# Substitutions in a minibinder directed at lipoprotein NlpC

The target was the gammaproteobacterial lipoprotein NlpC, possibly just one domain of it. Its site consisted mostly of loops, bordered by strands and a short helical stretch, with a mix of polar, basic and aromatic side chains.

Target sequence: MNVPLSSSPSFTNVYKEWKGTPYKLGGTTQKGIDCSAFVQVGFADVLNMQLPRTTAEQARKGKWVDIKALKKGDLVFFKTGRRLRHVGIYMGNSEFLHASTSQGVMISNLKNPYWQRTYWQARRITP

Starting binder, 85 residues: GDEEEDFLDFALEMINQAIESGNLNVERIFKRMREHAEEFGISREAYARVFKRVVRKMAKRSGGNREAIELLIEKYPAFIKALDR

In silico complex, binder last:
Amino acid sequence: MNVPLSSSPSFTNVYKEWKGTPYKLGGTTQKGIDCSAFVQVGFADVLNMQLPRTTAEQARKGKWVDIKALKKGDLVFFKTGRRLRHVGIYMGNSEFLHASTSQGVMISNLKNPYWQRTYWQARRITP
Amino acid sequence: GDEEEDFLDFALEMINQAIESGNLNVERIFKRMREHAEEFGISREAYARVFKRVVRKMAKRSGGNREAIELLIEKYPAFIKALDR
């Protein structure tokens, strides 16, 4: 979704502003940010909603959503290590916006074998 | 302990996500592993064990990432020497 003509915030605008911001565990700024903090930024900017700081807390918010019922704005969660969890914002068309541990803020695809293999659940957060 | 396993998880997560993006940069991986080890106080011995485990796991993958494996192996002695200083 491109920036709305009304200048309303959008996840596309969040991506454009934050694209390439490096990943930093515990980070919360454009000098370095982690996955759950980036989701916080997105939800604050686009939906005027405050989410919990950690991926674990975010994974328990809202209602569970089947992968086949994903809508733009849903949170998608992954098990990326023994104790590591990862989160992004679904953008539609199998794409999600997140802070990659390797590349920083980027858009990735749920059909990629790595993201399919690590997929855990999705959540819909409503006001 | 748990810190060594968390370090291994971090390294593998970073490598896997680099492969997903099509942008595997071994120098960046080493830099990030070193930064993590310094920030979290990972001992020289734990670092060496994690490095070897990363190499082994990369080698076991179907086809493997030969270039990354070769560069990791070439850089291993320098990493150990640098940690001694």

All structures and all effects on binding were computed, not measured. Each mutant was made from the best binder so far, called the parent, and compared with it.

## Mutant 1: binder positions 9, 13 and 28

Aspartate 9 was changed to tyrosine, glutamate 13 to tryptophan and arginine 28 to tyrosine. In helix 1, Asp9 had hydrogen-bonded to the backbone of target Arg82 and Arg83, and Glu13 to target Thr80 and Thr101. Arg28, in helix 2, had only grazed the target.

Predicted binding was greatly reduced, and no reliable complex emerged. Bulky rings may have crowded out the polar contacts, though no single substitution could be blamed.

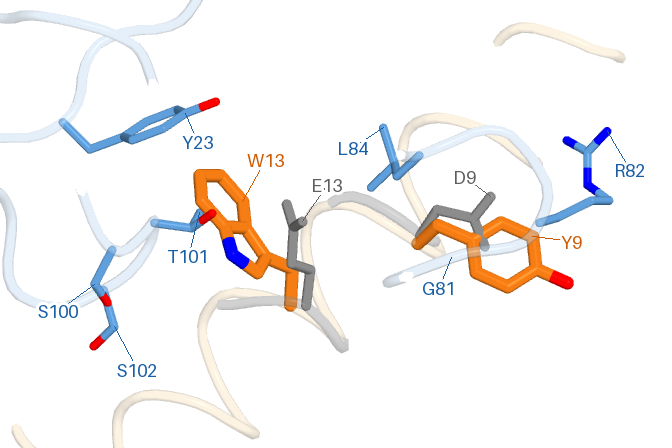
Glutamate 13 to tryptophan and aspartate 9 to tyrosine, overlaid on the parent's pose, with old side chains gray, new ones orange and target residues, including Arg82, Leu84 and Thr101, blue. These views use one predicted model apiece and draw its polar contacts as dashes; the discussion ignores those that don't recur across predictions.

## Mutant 2: binder positions 15 and 17

Isoleucine 15 was changed to valine and glutamine 17 to glutamate, both in helix 1. Ile15 had no lasting target contact. Gln17 had hydrogen-bonded to target Ser100 and the Thr101 backbone while lying against Tyr114 and Trp115.

The predicted effect was negative. Glu17 bonded to target Ser100 and Ser102, but binder Glu20 let go of target Asn112 and Trp115 and paired with Arg117. Repulsion between glutamates one turn apart may have displaced it.

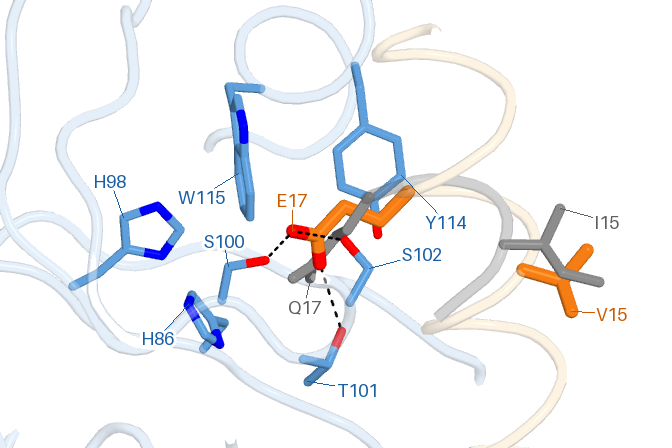
Glutamine 17 to glutamate and isoleucine 15 to valine, with target Ser100, Ser102, Tyr114 and Trp115.

## Mutant 3: binder position 20

Glutamate 20, late in helix 1, was changed to isoleucine. It had hydrogen-bonded to target Ser108 and Trp115 and rested against Asn112, Tyr114 and Trp115.

This was predicted to impair binding. Ile20 kept the packing but made no hydrogen bonds, a loss that nothing apparently offset.

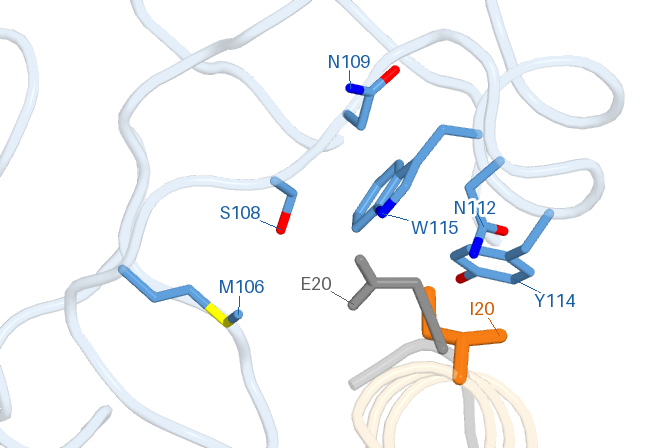
Glutamate 20 to isoleucine, with target Ser108, Asn112, Tyr114 and Trp115.

## Mutant 4: binder positions 10 and 17

Phenylalanine 10 was changed to leucine and glutamine 17 to glutamate. Both had contacted target Thr101 from helix 1, and Gln17 had also bonded to Ser100.

Predicted binding was reduced, and the binder's placement became uncertain. Glu17 again sat near binder Glu20, so charge repulsion was a possible cause.

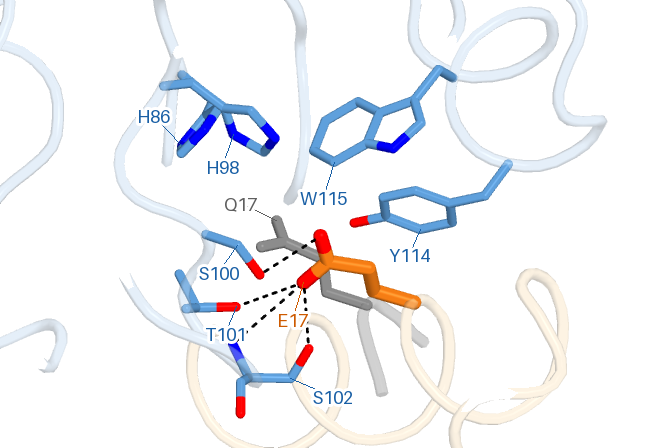
Glutamine 17 to glutamate, with target Ser100, Thr101, Tyr114 and Trp115.

## Mutant 5: binder position 14

Methionine 14, in mid-helix 1, was changed to glutamine. It had lain against target Thr101 and Ser102.

Predicted binding was essentially unchanged. Gln14 hydrogen-bonded to the backbone of target Thr101, perhaps an even trade for the lost packing.

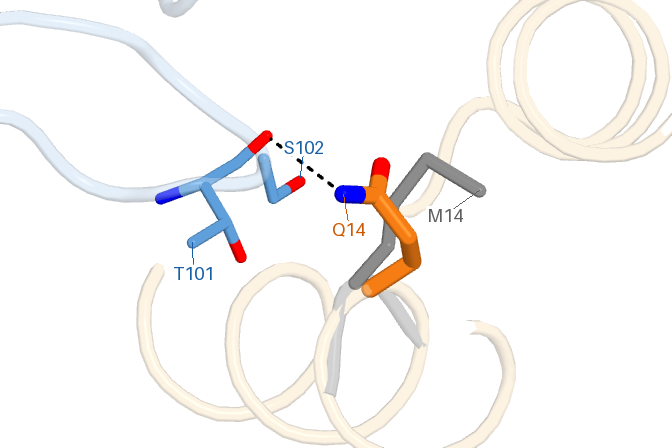
Methionine 14 to glutamine, with target Thr101 and Ser102.

## Mutant 6: binder positions 9, 16 and 17

Aspartate 9 was changed to serine, asparagine 16 to glycine and glutamine 17 to arginine. Asp9 had held the backbone of target Arg82 and Arg83, Asn16 had touched Tyr114, and Gln17 had bonded to Ser100 and Thr101.

The predicted effect was strongly negative, leaving no trustworthy pose. Glycine tends to destabilize helices, serine may have been too short and arginine too long, but these effects could not be separated.

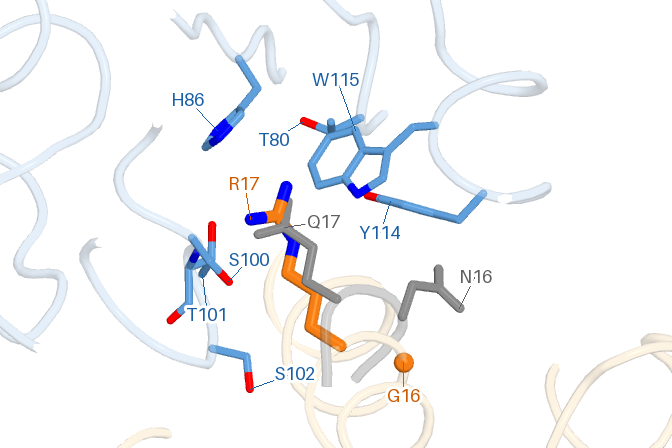
Glutamine 17 to arginine and asparagine 16 to glycine, overlaid on the parent's pose, with target Ser100, Thr101 and Tyr114.

## Mutant 7: binder positions 9, 13 and 14

Aspartate 9 was changed to asparagine, glutamate 13 to aspartate and methionine 14 to glutamine. Asp9 had faced the target's Gly81–Leu84 loop, Glu13 had bridged Thr80 and Thr101, and Met14 had touched Thr101 and Ser102.

Predicted binding fell sharply, and the complex could not be modelled with confidence. Since Gln14 alone had been tolerated, the lost charge at position 9 or the shorter reach at 13 seemed likelier causes.

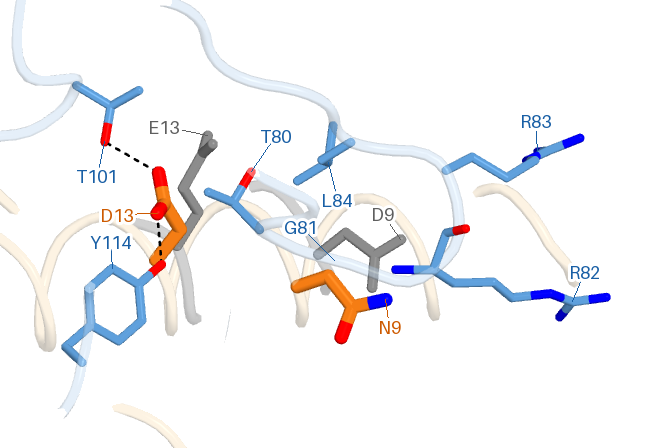
Glutamate 13 to aspartate and aspartate 9 to asparagine, with target Thr80, Arg82, Arg83 and Thr101.

## Mutant 8: binder positions 6, 13 and 17

Aspartate 6 was changed to asparagine, glutamate 13 to aspartate and glutamine 17 to asparagine. Asp6, early in helix 1, had formed a salt bridge with target Arg83. Glu13 and Gln17 had hydrogen-bonded to target Thr80, Ser100 and Thr101 between them.

Together these were predicted to impair binding severely, and no dependable pose was found. The shortened side chains probably missed their partners, while Asn6 lacked the charge for a salt bridge.

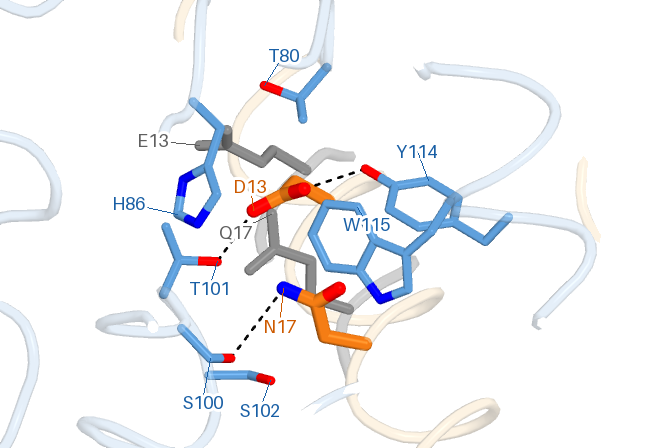
Glutamine 17 to asparagine and glutamate 13 to aspartate, with target Thr80, Ser100 and Thr101.

## Mutant 9: binder position 10

Phenylalanine 10, which had leaned on target Thr101, was changed to leucine.

The predicted effect was about neutral. Leu10 only brushed target Leu84, while binder Gln17 settled against Thr101. The ring therefore seemed dispensable, pointing to Glu17 as the likelier liability in mutant 4.

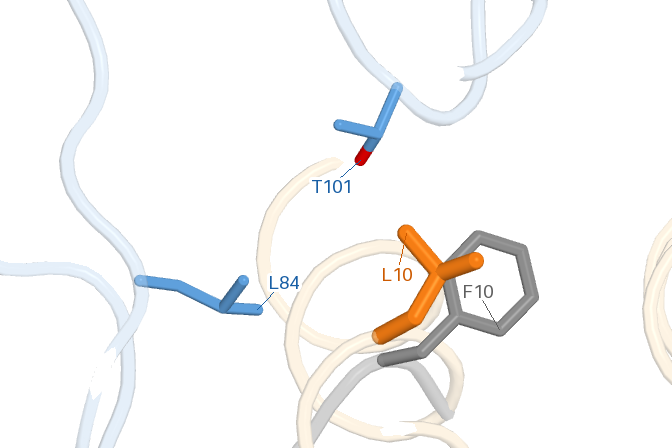
Phenylalanine 10 to leucine, with target Leu84 and Thr101.

## Mutant 10: binder positions 17, 20 and 21

Glutamine 17 was changed to glutamate, glutamate 20 to alanine and serine 21 to alanine. Gln17 had hydrogen-bonded to target Ser100 and Thr101, Glu20 to Ser108 and Trp115, and Ser21, at the end of helix 1, to Gln103.

Predicted binding was improved, and this mutant became the parent. Glu17 bonded to target Ser100 and to both the side chain and backbone of Thr101. Ala20 touched target Tyr114 and bonded through its own backbone to Asn112, while Ala21 nestled against Gln103 and Met106.

Unlike in mutants 2 and 4, Glu17 had no acidic neighbour at position 20. The small alanines may also have allowed a closer approach, but the gain belonged to the combination.

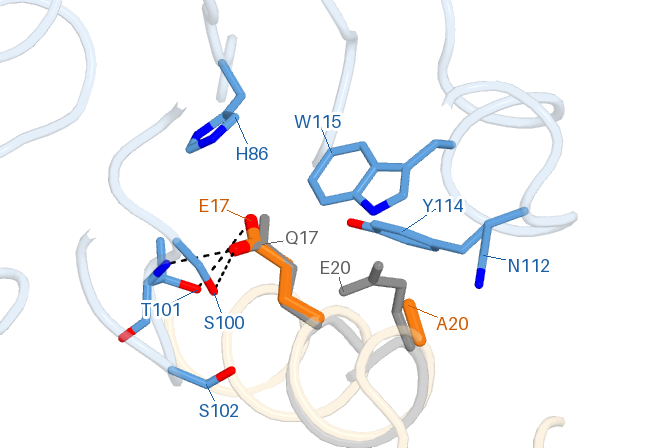
Glutamine 17 to glutamate and glutamate 20 to alanine, with target Ser100, Thr101, Asn112 and Tyr114.

## Mutant 11: binder positions 9, 18 and 23

Aspartate 9 was changed to glutamate, alanine 18 to leucine and asparagine 23 to aspartate. Asp9 had made a salt bridge and a backbone hydrogen bond with target Arg82. The Ala18 backbone had bonded to target Ser102, and Asn23, in the loop after helix 1, to Gln103.

The set was predicted to impair binding. Glu9 still touched target Arg82 and Leu84 but lost its polar links, and Asp23 made no stable contact. These losses probably outweighed Leu18's added packing against target Ser102 and Gln103.

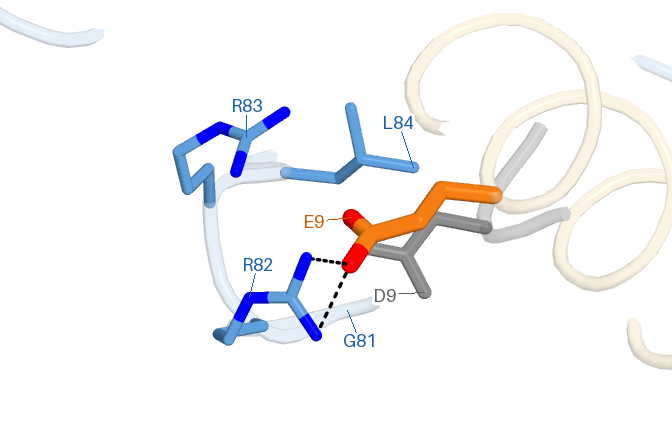
Aspartate 9 to glutamate, with target Gly81, Arg82, Arg83 and Leu84.

## Mutant 12: binder position 40

Phenylalanine 40, in helix 2, was changed to tyrosine. It had rested on target Leu25.

Predicted binding stayed about level, so the parent was retained. Tyr40 hydrogen-bonded to the backbone of target Leu25, apparently worth no more than the nonpolar contact it replaced.

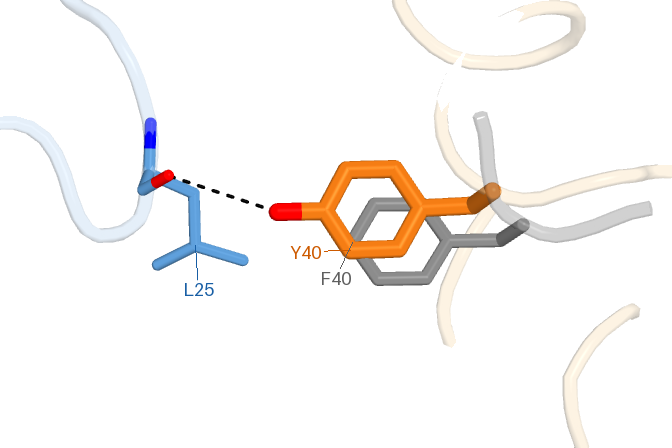
Phenylalanine 40 to tyrosine, with target Leu25.

## Mutant 13: binder positions 13 and 36

Glutamate 13 was changed to glutamine and histidine 36 to phenylalanine. Glu13 had bonded to target Thr80 and touched Leu84 and Thr101. His36, in helix 2, had made no consistent target contact.

The predicted effect was positive, and both substitutions were carried forward. Gln13 kept the bond to target Thr80 and added one to His86, plausibly because an amide can donate as well as accept. Phe36 joined binder Phe40 against the hydrophobic target Leu25. Either substitution could have supplied the gain.

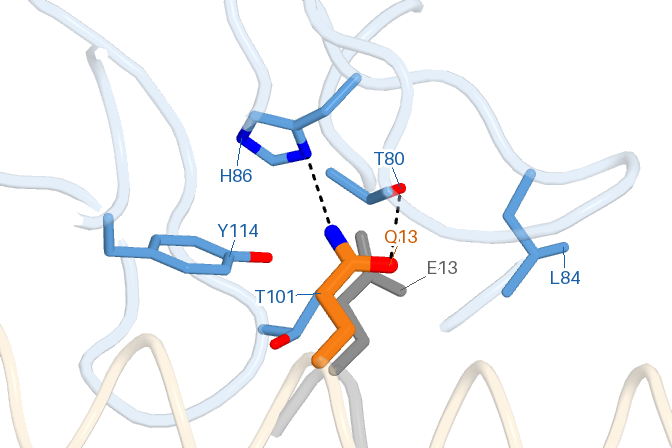
Glutamate 13 to glutamine, with target Thr80, Leu84, His86 and Thr101.

## Mutant 14: binder position 14

Methionine 14 was changed to threonine. It had touched target Thr101 and bonded through its backbone to Ser102.

This substitution was predicted to improve binding and entered the parent. Thr14 hydrogen-bonded to target Thr101 while fitting against both Thr101 and Ser102, and binder Arg28 gained a bond to the Ser102 backbone. Methionine had offered packing and glutamine a side-chain hydrogen bond, whereas compact threonine supplied both, which likely suited this polar loop.

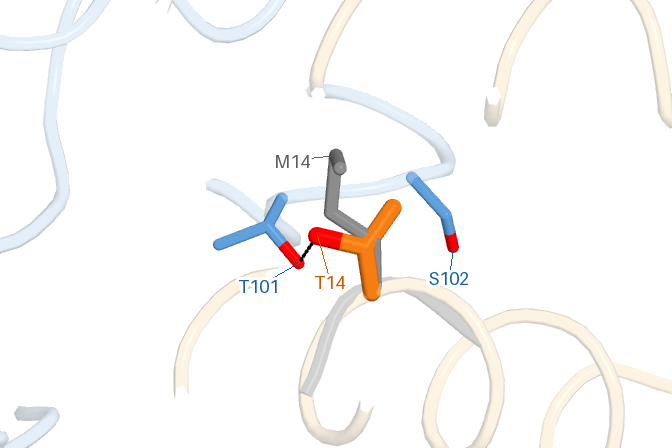
Methionine 14 to threonine, with target Thr101 and Ser102.

## Mutant 15: binder position 32

Arginine 32, in helix 2, was changed to lysine. It had hydrogen-bonded to the backbones of target Tyr23 and Thr101.

Predicted binding was effectively unchanged, and arginine stayed. Lys32 kept only the bond to target Tyr23, suggesting that the Thr101 link added little.

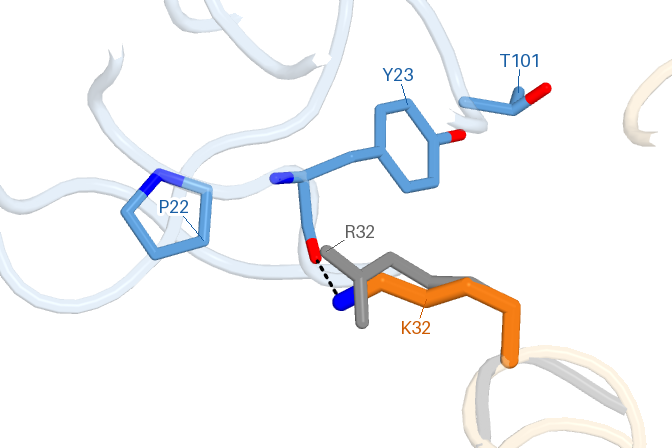
Arginine 32 to lysine, with target Pro22, Tyr23 and Thr101.

## Mutant 16: binder positions 13, 28 and 39

Glutamine 13 was changed to tyrosine, arginine 28 to phenylalanine and glutamate 39 to isoleucine. Gln13 had bonded to target Thr80 and His86, and Arg28 to the Ser102 backbone. Glu39, in helix 2, had scarcely reached target Leu25.

Predicted binding was reduced. Tyr13 kept the bond to target His86 but not to Thr80, Phe28 merely rested on Ser102, and Ile39 packed against Leu25. Binder Asp2 lost a salt bridge to target Arg82, although Asp9 gained one. The added packing apparently did not repay the lost hydrogen bonds.

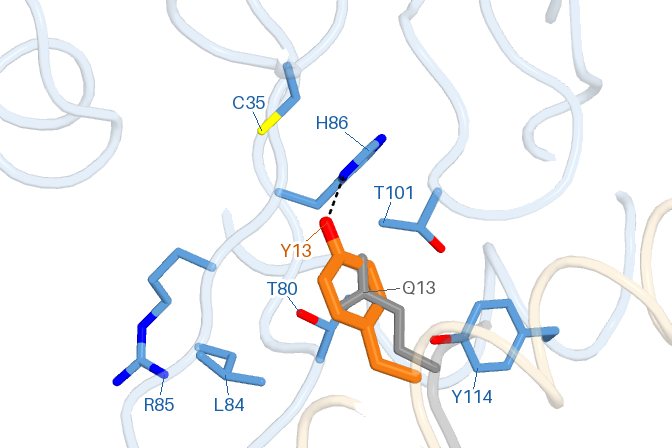
Glutamine 13 to tyrosine, with target Thr80, Leu84, His86 and Thr101.

## Mutant 17: binder positions 13, 17 and 32

Glutamine 13 was changed to glutamate, glutamate 17 to arginine and arginine 32 to methionine. Gln13 had bonded to target Thr80 and His86, Glu17 to Ser100 and Thr101, and Arg32 to the Tyr23 and Thr101 backbones.

The predicted effect was strongly negative, with no credible pose. Glu13 had been accommodated in earlier parents, so suspicion fell on Arg17, shared with mutant 6, and on Met32, which could not replace arginine's hydrogen bonds.

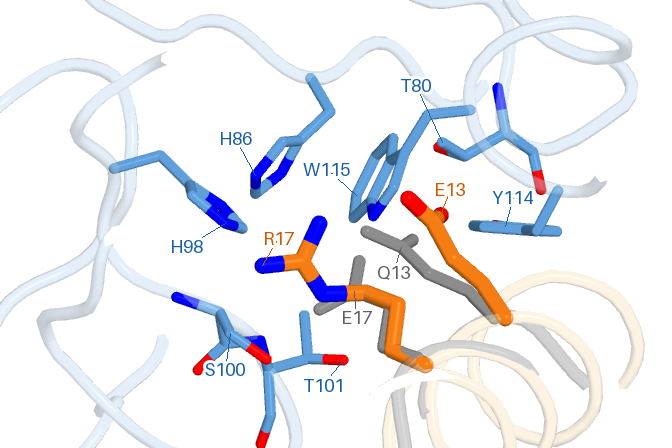
Glutamate 17 to arginine and glutamine 13 to glutamate, overlaid on the parent's pose, with target Thr80, His86, Ser100 and Thr101.

## The resulting design and the target's preferences

Mutant 14 was the best overall, with a confidently modelled interface and predicted binding far above the start. It carried Gln13, Thr14, Glu17, Ala20, Ala21 and Phe36.

Final binder: GDEEEDFLDFALQTINEAIAAGNLNVERIFKRMREFAEEFGISREAYARVFKRVVRKMAKRSGGNREAIELLIEKYPAFIKALDR

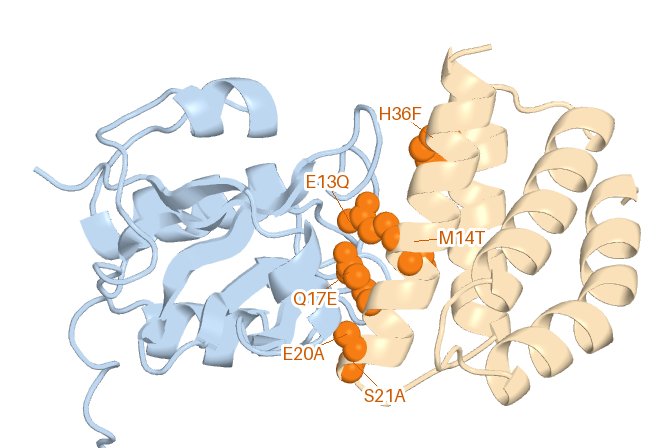
The whole final complex, with the target pale blue, the binder pale orange and side chains that differ from the start as orange spheres.

The predictions favored a polar core on binder helix 1: glutamine at 13 for target Thr80 and His86, threonine at 14 for Thr101 and Ser102, and glutamate at 17 for Ser100 and Thr101. Glu17 was favored only alongside alanines at 20 and 21, which faced target Tyr114, Gln103 and Met106.

Around this core, the best model kept binder aspartates 2, 6 and 9 against the target's basic Arg82–Arg83 loop, and Asn23 against target Gln103. Helix 2 offered hydrogen-bond donors at 28 and 32 to the target backbone, and aromatic rings at 36 and 40 to target Leu25. Leucine at 10, lysine at 32 and tyrosine at 40 were tolerated.

The predictions disfavored isoleucine at 20 and, on evidence from combined substitutions only, replacing Asp9 or Asn23, shortening 13 or 17, arginine at 17, aromatic rings at 13 and 28, and glutamates at both 17 and 20.